A Nanobody Against a Streptomyces DUF6415 Protein

The surface covered by this binder is largely helical, formed where stretches from both ends of the target chain come together. The target is a DUF6415 family natural product biosynthesis protein from Streptomyces, or possibly one domain of it. Every structure and binding outcome here is a computed prediction, with no affinity measurement behind it.

Target sequence: MRATTRRLLLADAEPPSPQDLETLTLRLRGYMMLAIPVVETAALSWPKDDVPRACALACIGEARMRLRLEPRNGTLPAGIRHAQRLARSVNALCDHYQTVGCEHR

Starting nanobody: QVQLQESGGGLVQAGGSLRLSCAASGSVFSIDAGGWYRQAPGKEREFVAAIFDFLPPGYADSVKGRFTISRDNAKNTVYLQMNSLKPEDTAVYYCAVFAASGRYALYWGQGTQVTVSS

Computed backbone of the complex, before any changes:
Amino acid sequence: MRATTRRLLLADAEPPSPQDLETLTLRLRGYMMLAIPVVETAALSWPKDDVPRACALACIGEARMRLRLEPRNGTLPAGIRHAQRLARSVNALCDHYQTVGCEHR
Amino acid sequence: QVQLQESGGGLVQAGGSLRLSCAASGSVFSIDAGGWYRQAPGKEREFVAAIFDFLPPGYADSVKGRFTISRDNAKNTVYLQMNSLKPEDTAVYYCAVFAASGRYALYWGQGTQVTVSS
Repeated sequence: MRATTRRLLLADAEPPSPQDLETLTLRLRGYMMLAIPVVETAALSWPKDDVPRACALACIGEARMRLRLEPRNGTLPAGIRHAQRLARSVNALCDHYQTVGCEHR
Repeated sequence: QVQLQESGGGLVQAGGSLRLSCAASGSVFSIDAGGWYRQAPGKEREFVAAIFDFLPPGYADSVKGRFTISRDNAKNTVYLQMNSLKPEDTAVYYCAVFAASGRYALYWGQGTQVTVSS
């Protein structure tokens, strides 16, 4: 998954073809759908005043919102920007899980 | 396309154990993530466990410490080991697999019944 997010987010990344974009978008969405409940369960195991918990829950809220959205006008540039937002959410979910899922925190 | 075959369900007494299997077949190139969900009669489908290629596995609070998710990438199979089963674990268990088979998609199994008697 990190390779997929890097492909979309690197400054020098070549734009994906429409077929590649469809595949990347489905991959990001599917991963988010599976990751959100895992990160949420880990975050909620901490006290309500825990700052990393609050940050993880905010990330989840944003990720859920992005899952409900479609590209604004169906063009390739709009689709690429949407996929990039999904990729940023996937990276953030993974980073937050490393914090809230750690048994030594 | 990808087909999921769930197995290992059945009837067990409280305190017992079951191991669910979810084998992906067809033109499967890779599995990036797998998970288990369950649905009791009259209730919404709920998350049970998930396993990823670069994250630690995660569990619902109600099963943490009793259930273990694992996978065998050589067999394209995801497992759920269920120990210390309780009557409230009674449900249809669904496998979900995020896999590539020409394109990436989230695939769902047909479900396997788990019944825990008191």

Numbering runs sequentially along each chain and follows no antibody scheme. Substitutions are always in the binder, and each round modifies the best design so far, called the reference.

The first round makes Ala100→Tyr/Ala105→Gly in CDR3. The starting design has no reliable pose, so neither alanine has known contacts. Benchmarked against it, the variant ranks higher for predicted binding and becomes the reference. Neither new residue touches the target consistently, so direct contacts do not explain the gain.

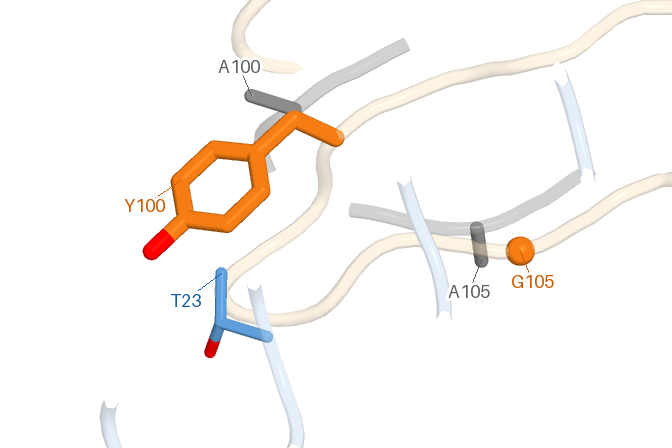
Ala100→Tyr/Ala105→Gly near target Thr23, with old side chains gray, new ones orange and target residues blue. Throughout, dashed lines are the polar contacts of just the one model drawn; the text counts only contacts that most of the models share.

Round two makes Pro56→Leu/Phe98→Leu. Pro56, in CDR2, rests on target Tyr97, and Phe98, in CDR3, on target Leu26, Arg27 and Gly30. The predicted outcome for engagement of the target is a large improvement, and both leucines are kept. Leu56 forms a backbone hydrogen bond to target Tyr97, while Leu98 lies against target Gly30 and Tyr31. Removing proline may free the backbone, and a smaller side chain at 98 may sit closer to the helix, but the two effects cannot be separated.

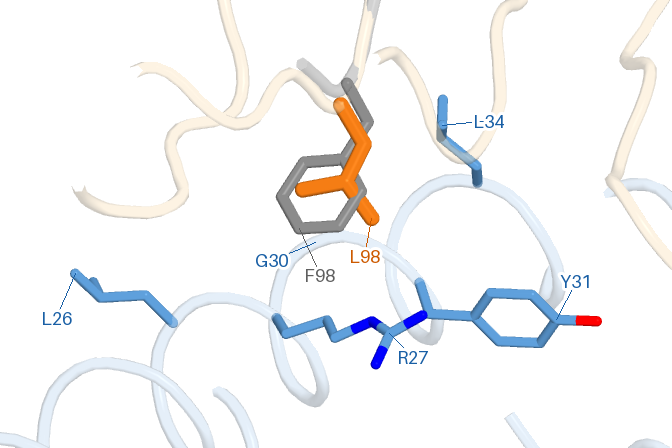
Phe98→Leu with target Leu26, Arg27, Gly30 and Tyr31.

Round three makes Asp32→Gln/Tyr104→Asp. Asp32, in CDR1, forms a salt bridge with target Arg27. Tyr104, in CDR3, hydrogen-bonds to that arginine and packs against it and target Thr23 and Leu26. Were the binder to take on this pair, the expected result would be improved binding, so the variant becomes the reference. Gln32 has no stable contact, and Asp104 takes over the salt bridge, perhaps from a better angle. Binder Asp53 also gains hydrogen bonds to target Tyr31 and the Met1 backbone, although binder Phe54 leaves those residues and binder Arg103 loses its salt bridge to target Glu22.

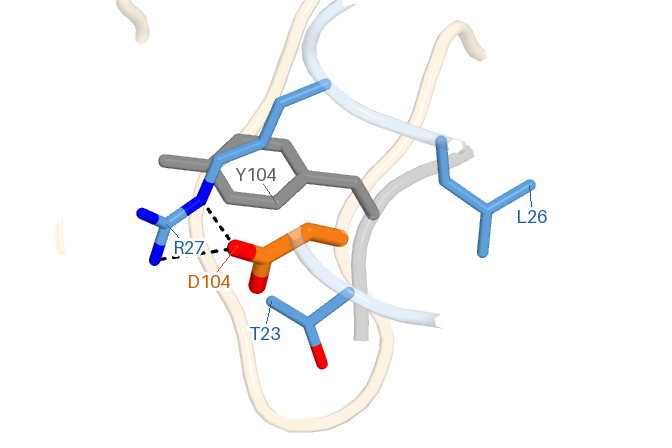
Tyr104→Asp with target Thr23, Leu26 and Arg27.

Round four tries Ala50→Trp/Leu106→Asp. Ala50, in CDR2, grazes target Leu34 and Val38, while Leu106, in CDR3, covers target Gly30, Met33 and Leu34. With these substitutions, the modelled binder appears to bind far less tightly, and the reference stands. No reliable pose remains. Tryptophan may be too large for its space, and aspartate would put a charge on a nonpolar patch.

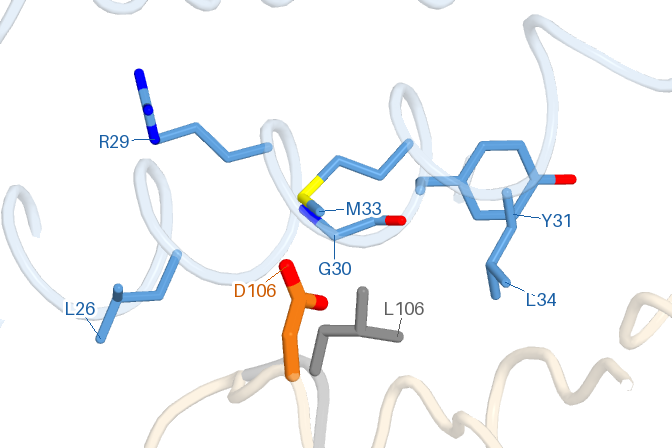
Leu106→Asp, superimposed on the reference pose, with target Gly30, Met33 and Leu34.

Round five tests Leu55→Tyr/Tyr59→His in CDR2. Leu55 nestles among target Tyr31, Cys94 and Tyr97, whereas Tyr59 only brushes target Thr41. As a variant of the reference, this is predicted to be a much weaker binder and is discarded. His59 remains marginal. Tyr55 trades target Tyr31 for Gln98, and binder Asp53 loses both hydrogen bonds, suggesting that the larger ring displaces the loop.

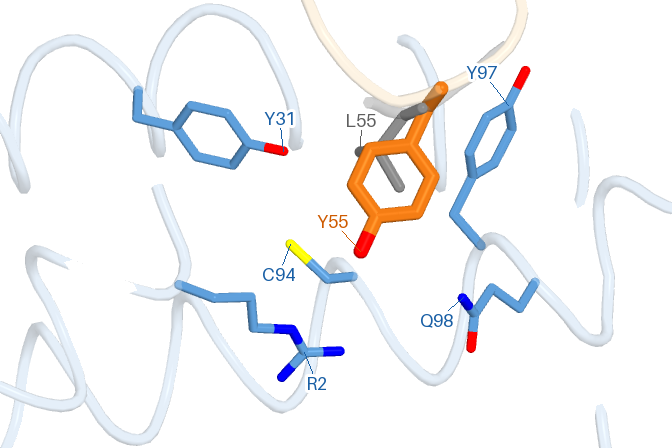
Leu55→Tyr with target Tyr31, Cys94, Tyr97 and Gln98.

Round six restores two starting residues with Asp104→Tyr/Gly105→Ala. Asp104 touches target Thr23 and pairs with Arg27, and Gly105 skims target Leu26. Against the reference, the variant ranks lower for predicted binding and is dropped. Ala105 makes no lasting contact. Tyr104 packs on target Thr23, Leu26 and Arg27, and binder Gln32 hydrogen-bonds to the arginine, but these contacts apparently cannot replace the charge pair. Binder Leu56 also loses its backbone hydrogen bond.

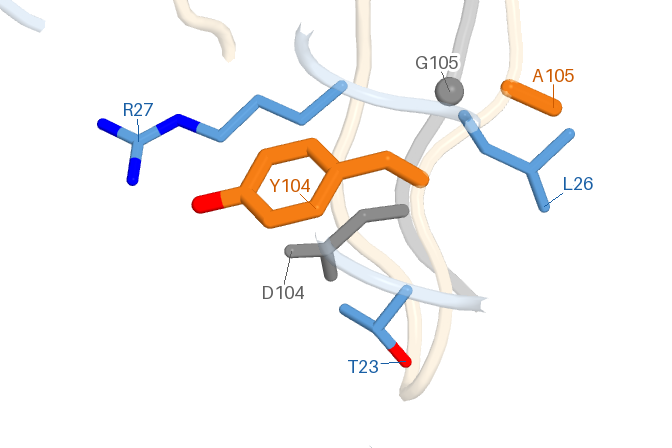
Asp104→Tyr/Gly105→Ala with target Thr23, Leu26 and Arg27.

Round seven introduces Gly35→Val/Phe54→Ile. Gly35, in CDR1, lies at the edge of contact with target Leu34, and Phe54, in CDR2, spans target Arg2 and Cys94. The computed outcome for target engagement is a large loss, so neither is kept. Val35 now presses on target Leu34, while Ile54 reaches only target Arg2. Crowding at 35, the loss of a broad ring at 54, or both could be responsible.

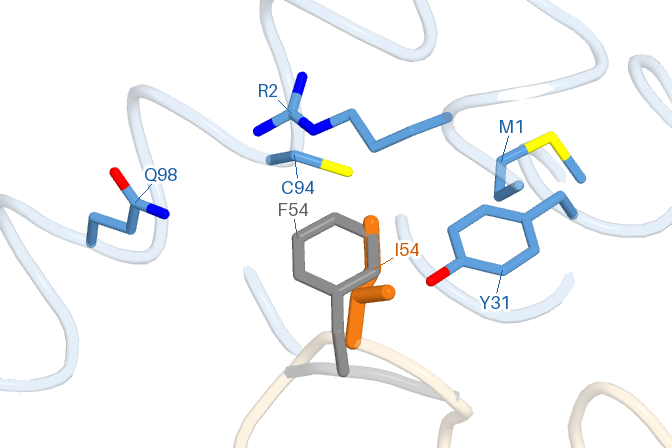
Phe54→Ile with target Arg2, Tyr31 and Cys94.

Round eight makes Leu98→Tyr/Asp104→Tyr, replacing the leucine on target Gly30 and Tyr31 and the aspartate paired with target Arg27. Were the binder to adopt both, the prediction would be a severe loss of binding, so the reference is retained. The variant cannot be placed with confidence. Tyr104 allowed a pose in round six, which casts suspicion on the ring at 98, consistent with the earlier preference for leucine over phenylalanine.

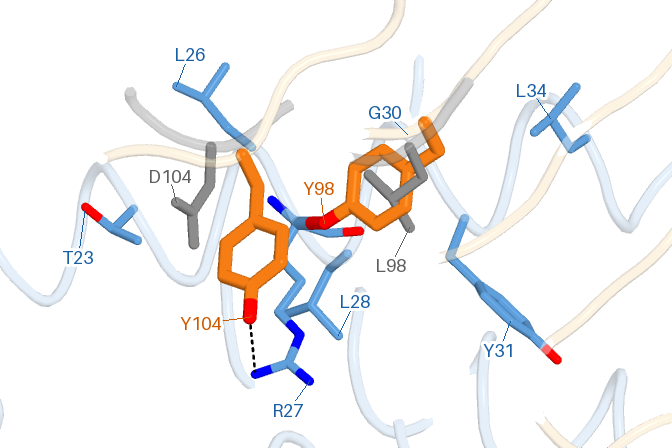
Leu98→Tyr/Asp104→Tyr with target Thr23, Arg27, Gly30 and Tyr31.

Round nine enlarges two hydrophobic residues with Phe54→Trp/Leu106→Phe. Phe54 contacts target Arg2 and Cys94, and Leu106 contacts target Gly30, Met33 and Leu34. With this pair, the binder is predicted to hold the target less tightly, and the variant is set aside. Phe106 keeps the same partners, while Trp54 adds target Met1 and Asn91 and a backbone hydrogen bond to Tyr31. However, binder Leu56 loses its hydrogen bond and binder Asp53 its packing on target Tyr31. The extra bulk may disturb the existing fit.

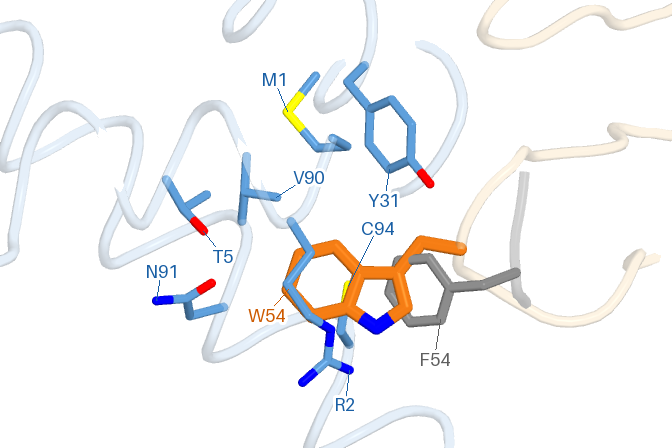
Phe54→Trp with target Met1, Arg2, Tyr31, Asn91 and Cys94.

Round ten tries Ala33→Leu/Gly58→Ala. Ala33, in CDR1, sits against target Tyr31, and Gly58, in CDR2, lightly touches target Val38 and Tyr97. This variant of the reference is a much weaker binder by prediction and is not retained. Leu33 additionally reaches target Leu34, and Ala58 packs on target Val38. Yet binder Phe52 loses target Leu34 and binder Asp53 loses both hydrogen bonds, as though the added atoms wedge CDR2 out of place.

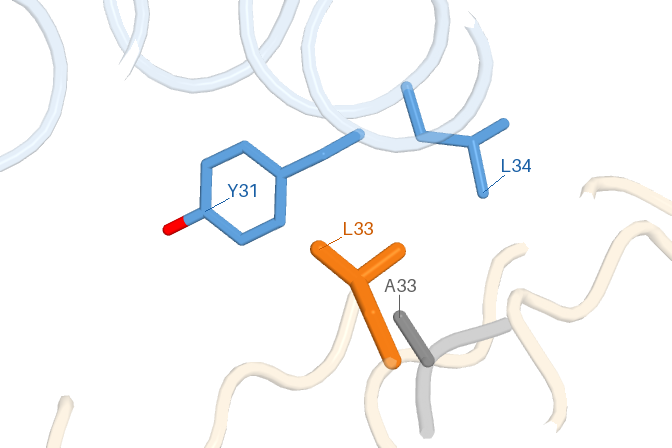
Ala33→Leu with target Tyr31 and Leu34.

Round eleven makes Gly35→Arg/Leu98→Met. Gly35 is just within reach of target Leu34, and Leu98 rests on target Gly30 and Tyr31. Measured only by prediction against the reference, the variant ranks far lower for binding and is rejected. The binder shifts to a different pose, where both new residues touch target Trp46 and Arg35 forms a salt bridge with target Asp50. Arginine probably cannot fit the original interface.

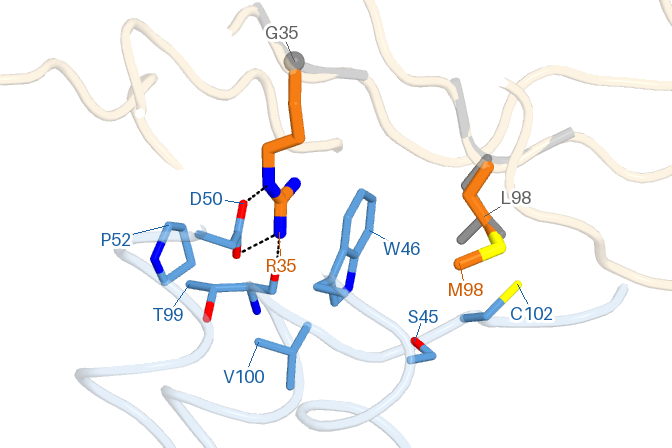
Leu98→Met/Gly35→Arg, with the old binder superimposed on the new pose, near target Trp46, Asp50 and Pro52.

Round twelve tests Ala50→Leu/Leu55→Ile. Ala50 borders target Leu34 and Val38, and Leu55 packs on target Tyr31, Cys94 and Tyr97. The predicted effect on target engagement is a large loss, leaving the reference unchanged. No dependable pose emerges. Leucine may overfill position 50, although this round alone cannot clear the isoleucine.

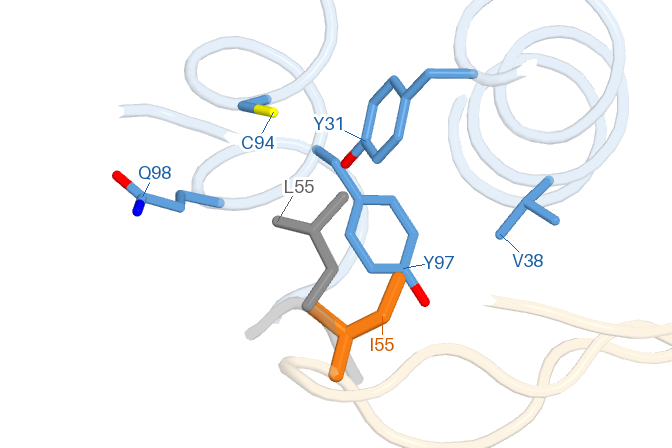
Leu55→Ile with target Tyr31, Cys94 and Tyr97.

Round thirteen makes Ala96→Thr/Gly105→Phe in CDR3, where the old residues only graze target Leu34 and Leu26, respectively. Were these adopted, modelled binding would fall sharply, so they are not carried forward. Thr96 stays marginal. Phe105 spreads over target Thr23, Leu26 and Arg27, while binder Asp104 loses its packing and salt bridge. The ring seems to take its neighbor's place without supplying the charge.

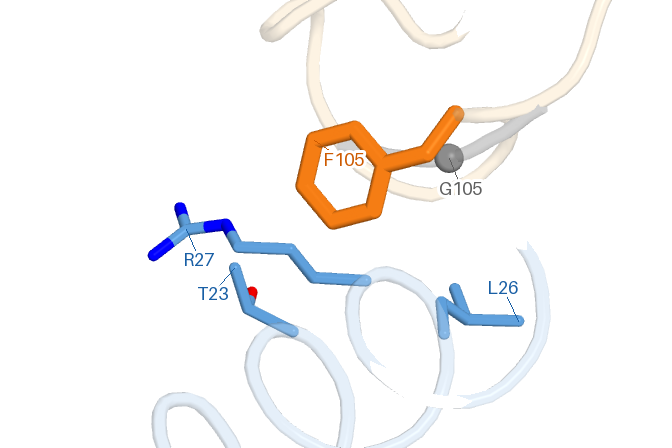
Gly105→Phe with target Thr23, Leu26 and Arg27.

Round fourteen pairs Leu55→Ile/Tyr59→Asp. Leu55 again starts among target Tyr31, Cys94 and Tyr97, with Tyr59 barely reaching target Thr41. With both substitutions, the binder appears in the model to bind about as tightly, and the reference stays. Ile55 keeps target Cys94 and Tyr97 but loses Tyr31, binder Phe54 gains target Met1, and Asp59 remains peripheral. This tolerance points to Leu50 as the likelier problem in round twelve, and to Tyr55 in round five.

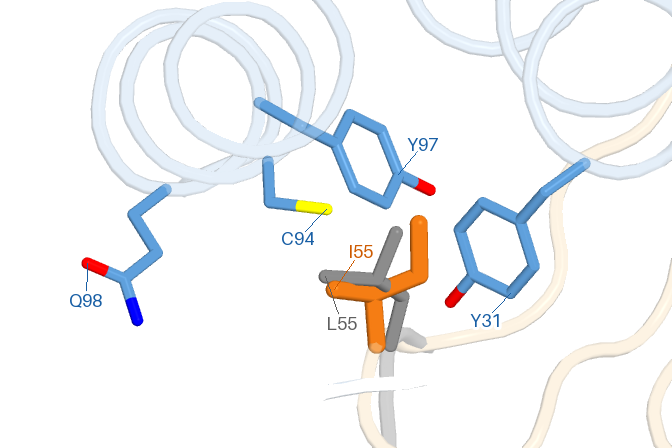
Leu55→Ile with target Tyr31, Cys94, Tyr97 and Gln98.

Round fifteen introduces Gly34→Met/Phe52→Lys. Gly34, in CDR1, skims target Leu34, while Phe52, in CDR2, covers target Tyr31, Leu34, Ala35 and Val38. As a variant of the reference, this is expected to be a far weaker binder and is discarded. It has no credible pose. Lysine would replace a central aromatic ring with a charge on a hydrophobic surface, and methionine may add crowding.

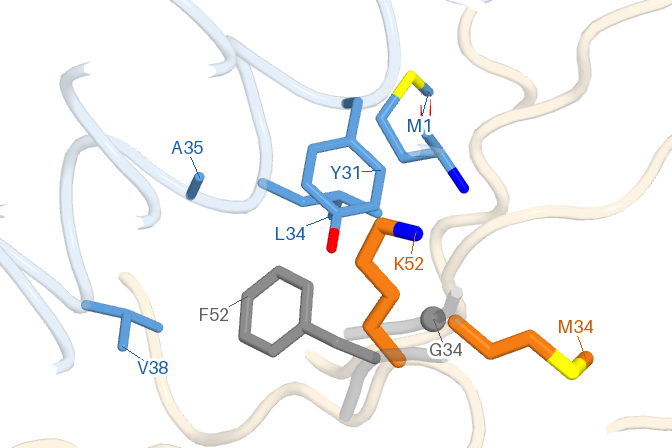
Phe52→Lys/Gly34→Met, superimposed on the reference pose, with target Tyr31, Leu34, Ala35 and Val38.

Round sixteen makes Gly35→Glu/Leu106→Lys. Both old residues face target Leu34, and Leu106 also packs on target Gly30 and Met33. Compared with the reference, the variant ranks far lower for predicted binding and is dropped. Its pose is unresolved. Burying either charge would probably be costly, and variants with each charge sign have now fared badly at both positions.

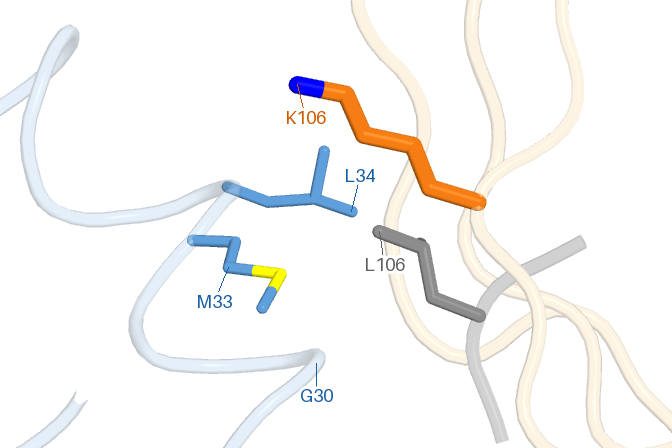
Leu106→Lys with target Gly30, Met33 and Leu34.

Round seventeen tries Ala50→Ser/Gly58→Thr. Both old residues lie lightly against target Val38, with Ala50 also near target Leu34 and Gly58 near target Tyr97. The computed outcome for engagement is a large loss, and the reference holds. Again there is no trustworthy pose. Serine adds little bulk, so its polarity beside nonpolar residues, or a lack of room for threonine at 58, may be the cause.

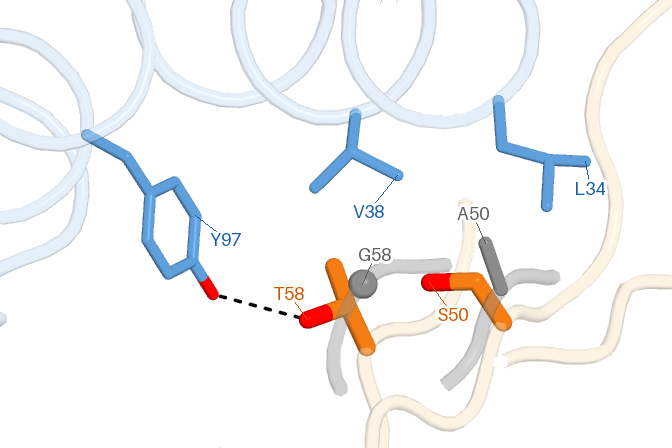
Gly58→Thr/Ala50→Ser with target Leu34, Val38 and Tyr97.

Round eighteen tests Leu55→Phe/Leu56→Asp. Leu55 contacts target Tyr31, Cys94 and Tyr97, and Leu56 hydrogen-bonds to that last residue through the backbone. Were the binder to take on this pair, binding would be expected to weaken, so it is not kept. Phe55 retains the same partners, but Asp56 only brushes target Tyr97, and binder Asp53 loses both hydrogen bonds. Tyr55 was accompanied by the same loss at Asp53, suggesting that a ring here shifts the loop.

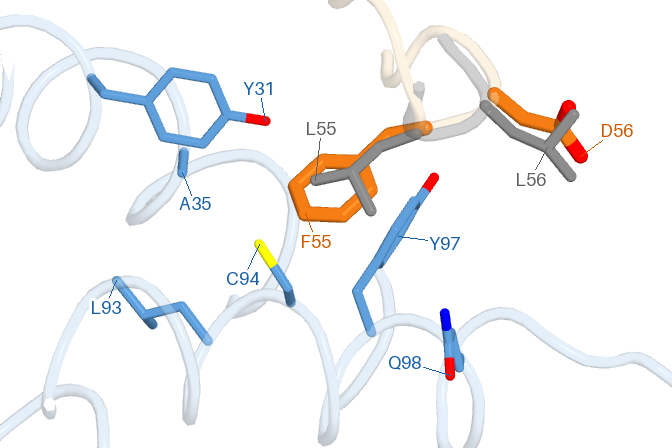
Leu55→Phe/Leu56→Asp with target Tyr31, Cys94 and Tyr97.

The best design overall is the one from round three, carrying Asp32→Gln/Pro56→Leu/Phe98→Leu/Ala100→Tyr/Tyr104→Asp/Ala105→Gly. It has a confidently modelled interface and far better predicted binding than the start.

Final nanobody: QVQLQESGGGLVQAGGSLRLSCAASGSVFSIQAGGWYRQAPGKEREFVAAIFDFLLPGYADSVKGRFTISRDNAKNTVYLQMNSLKPEDTAVYYCAVLAYSGRDGLYWGQGTQVTVSS

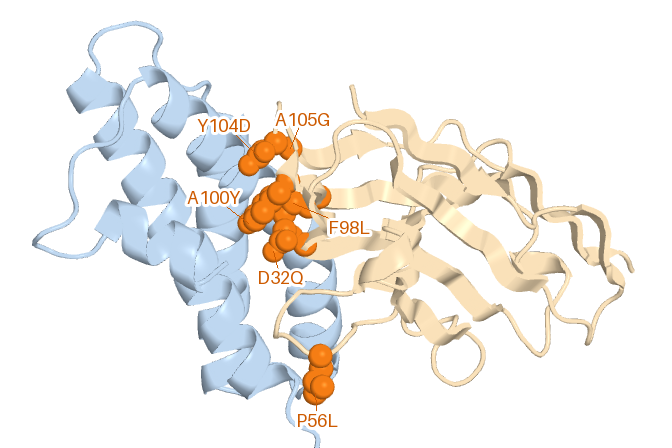
The whole final complex, with the target pale blue, the binder pale orange and side chains that differ from the start as orange spheres.

On this target, the predictions favor hydrophobic cover for the helix from Gly30 to Val38, supplied by binder Phe52, Leu98, Leu106, Ala33 and framework Phe47. Beside it, they favor Phe54 against target Arg2 and Cys94, and leucine or isoleucine at 55 against target Cys94 and Tyr97. Polar contacts frame this core. Binder Asp104 pairs with target Arg27, on which binder Tyr100 also packs. Binder Asp53 hydrogen-bonds to target Met1 and Tyr31, and binder Leu56 and Pro57 make backbone hydrogen bonds to target Tyr97.

Because substitutions came in pairs, preferences at single positions remain inferences. The predictions favor keeping alanine at binder positions 33, 50 and 96 and glycine at 34, 35, 58 and 105, while 59 seems tolerant. They disfavor charges on the hydrophobic patch, aromatic rings at 55 and 98, and added bulk that gains contacts at the expense of the salt bridge or the CDR2 hydrogen bonds.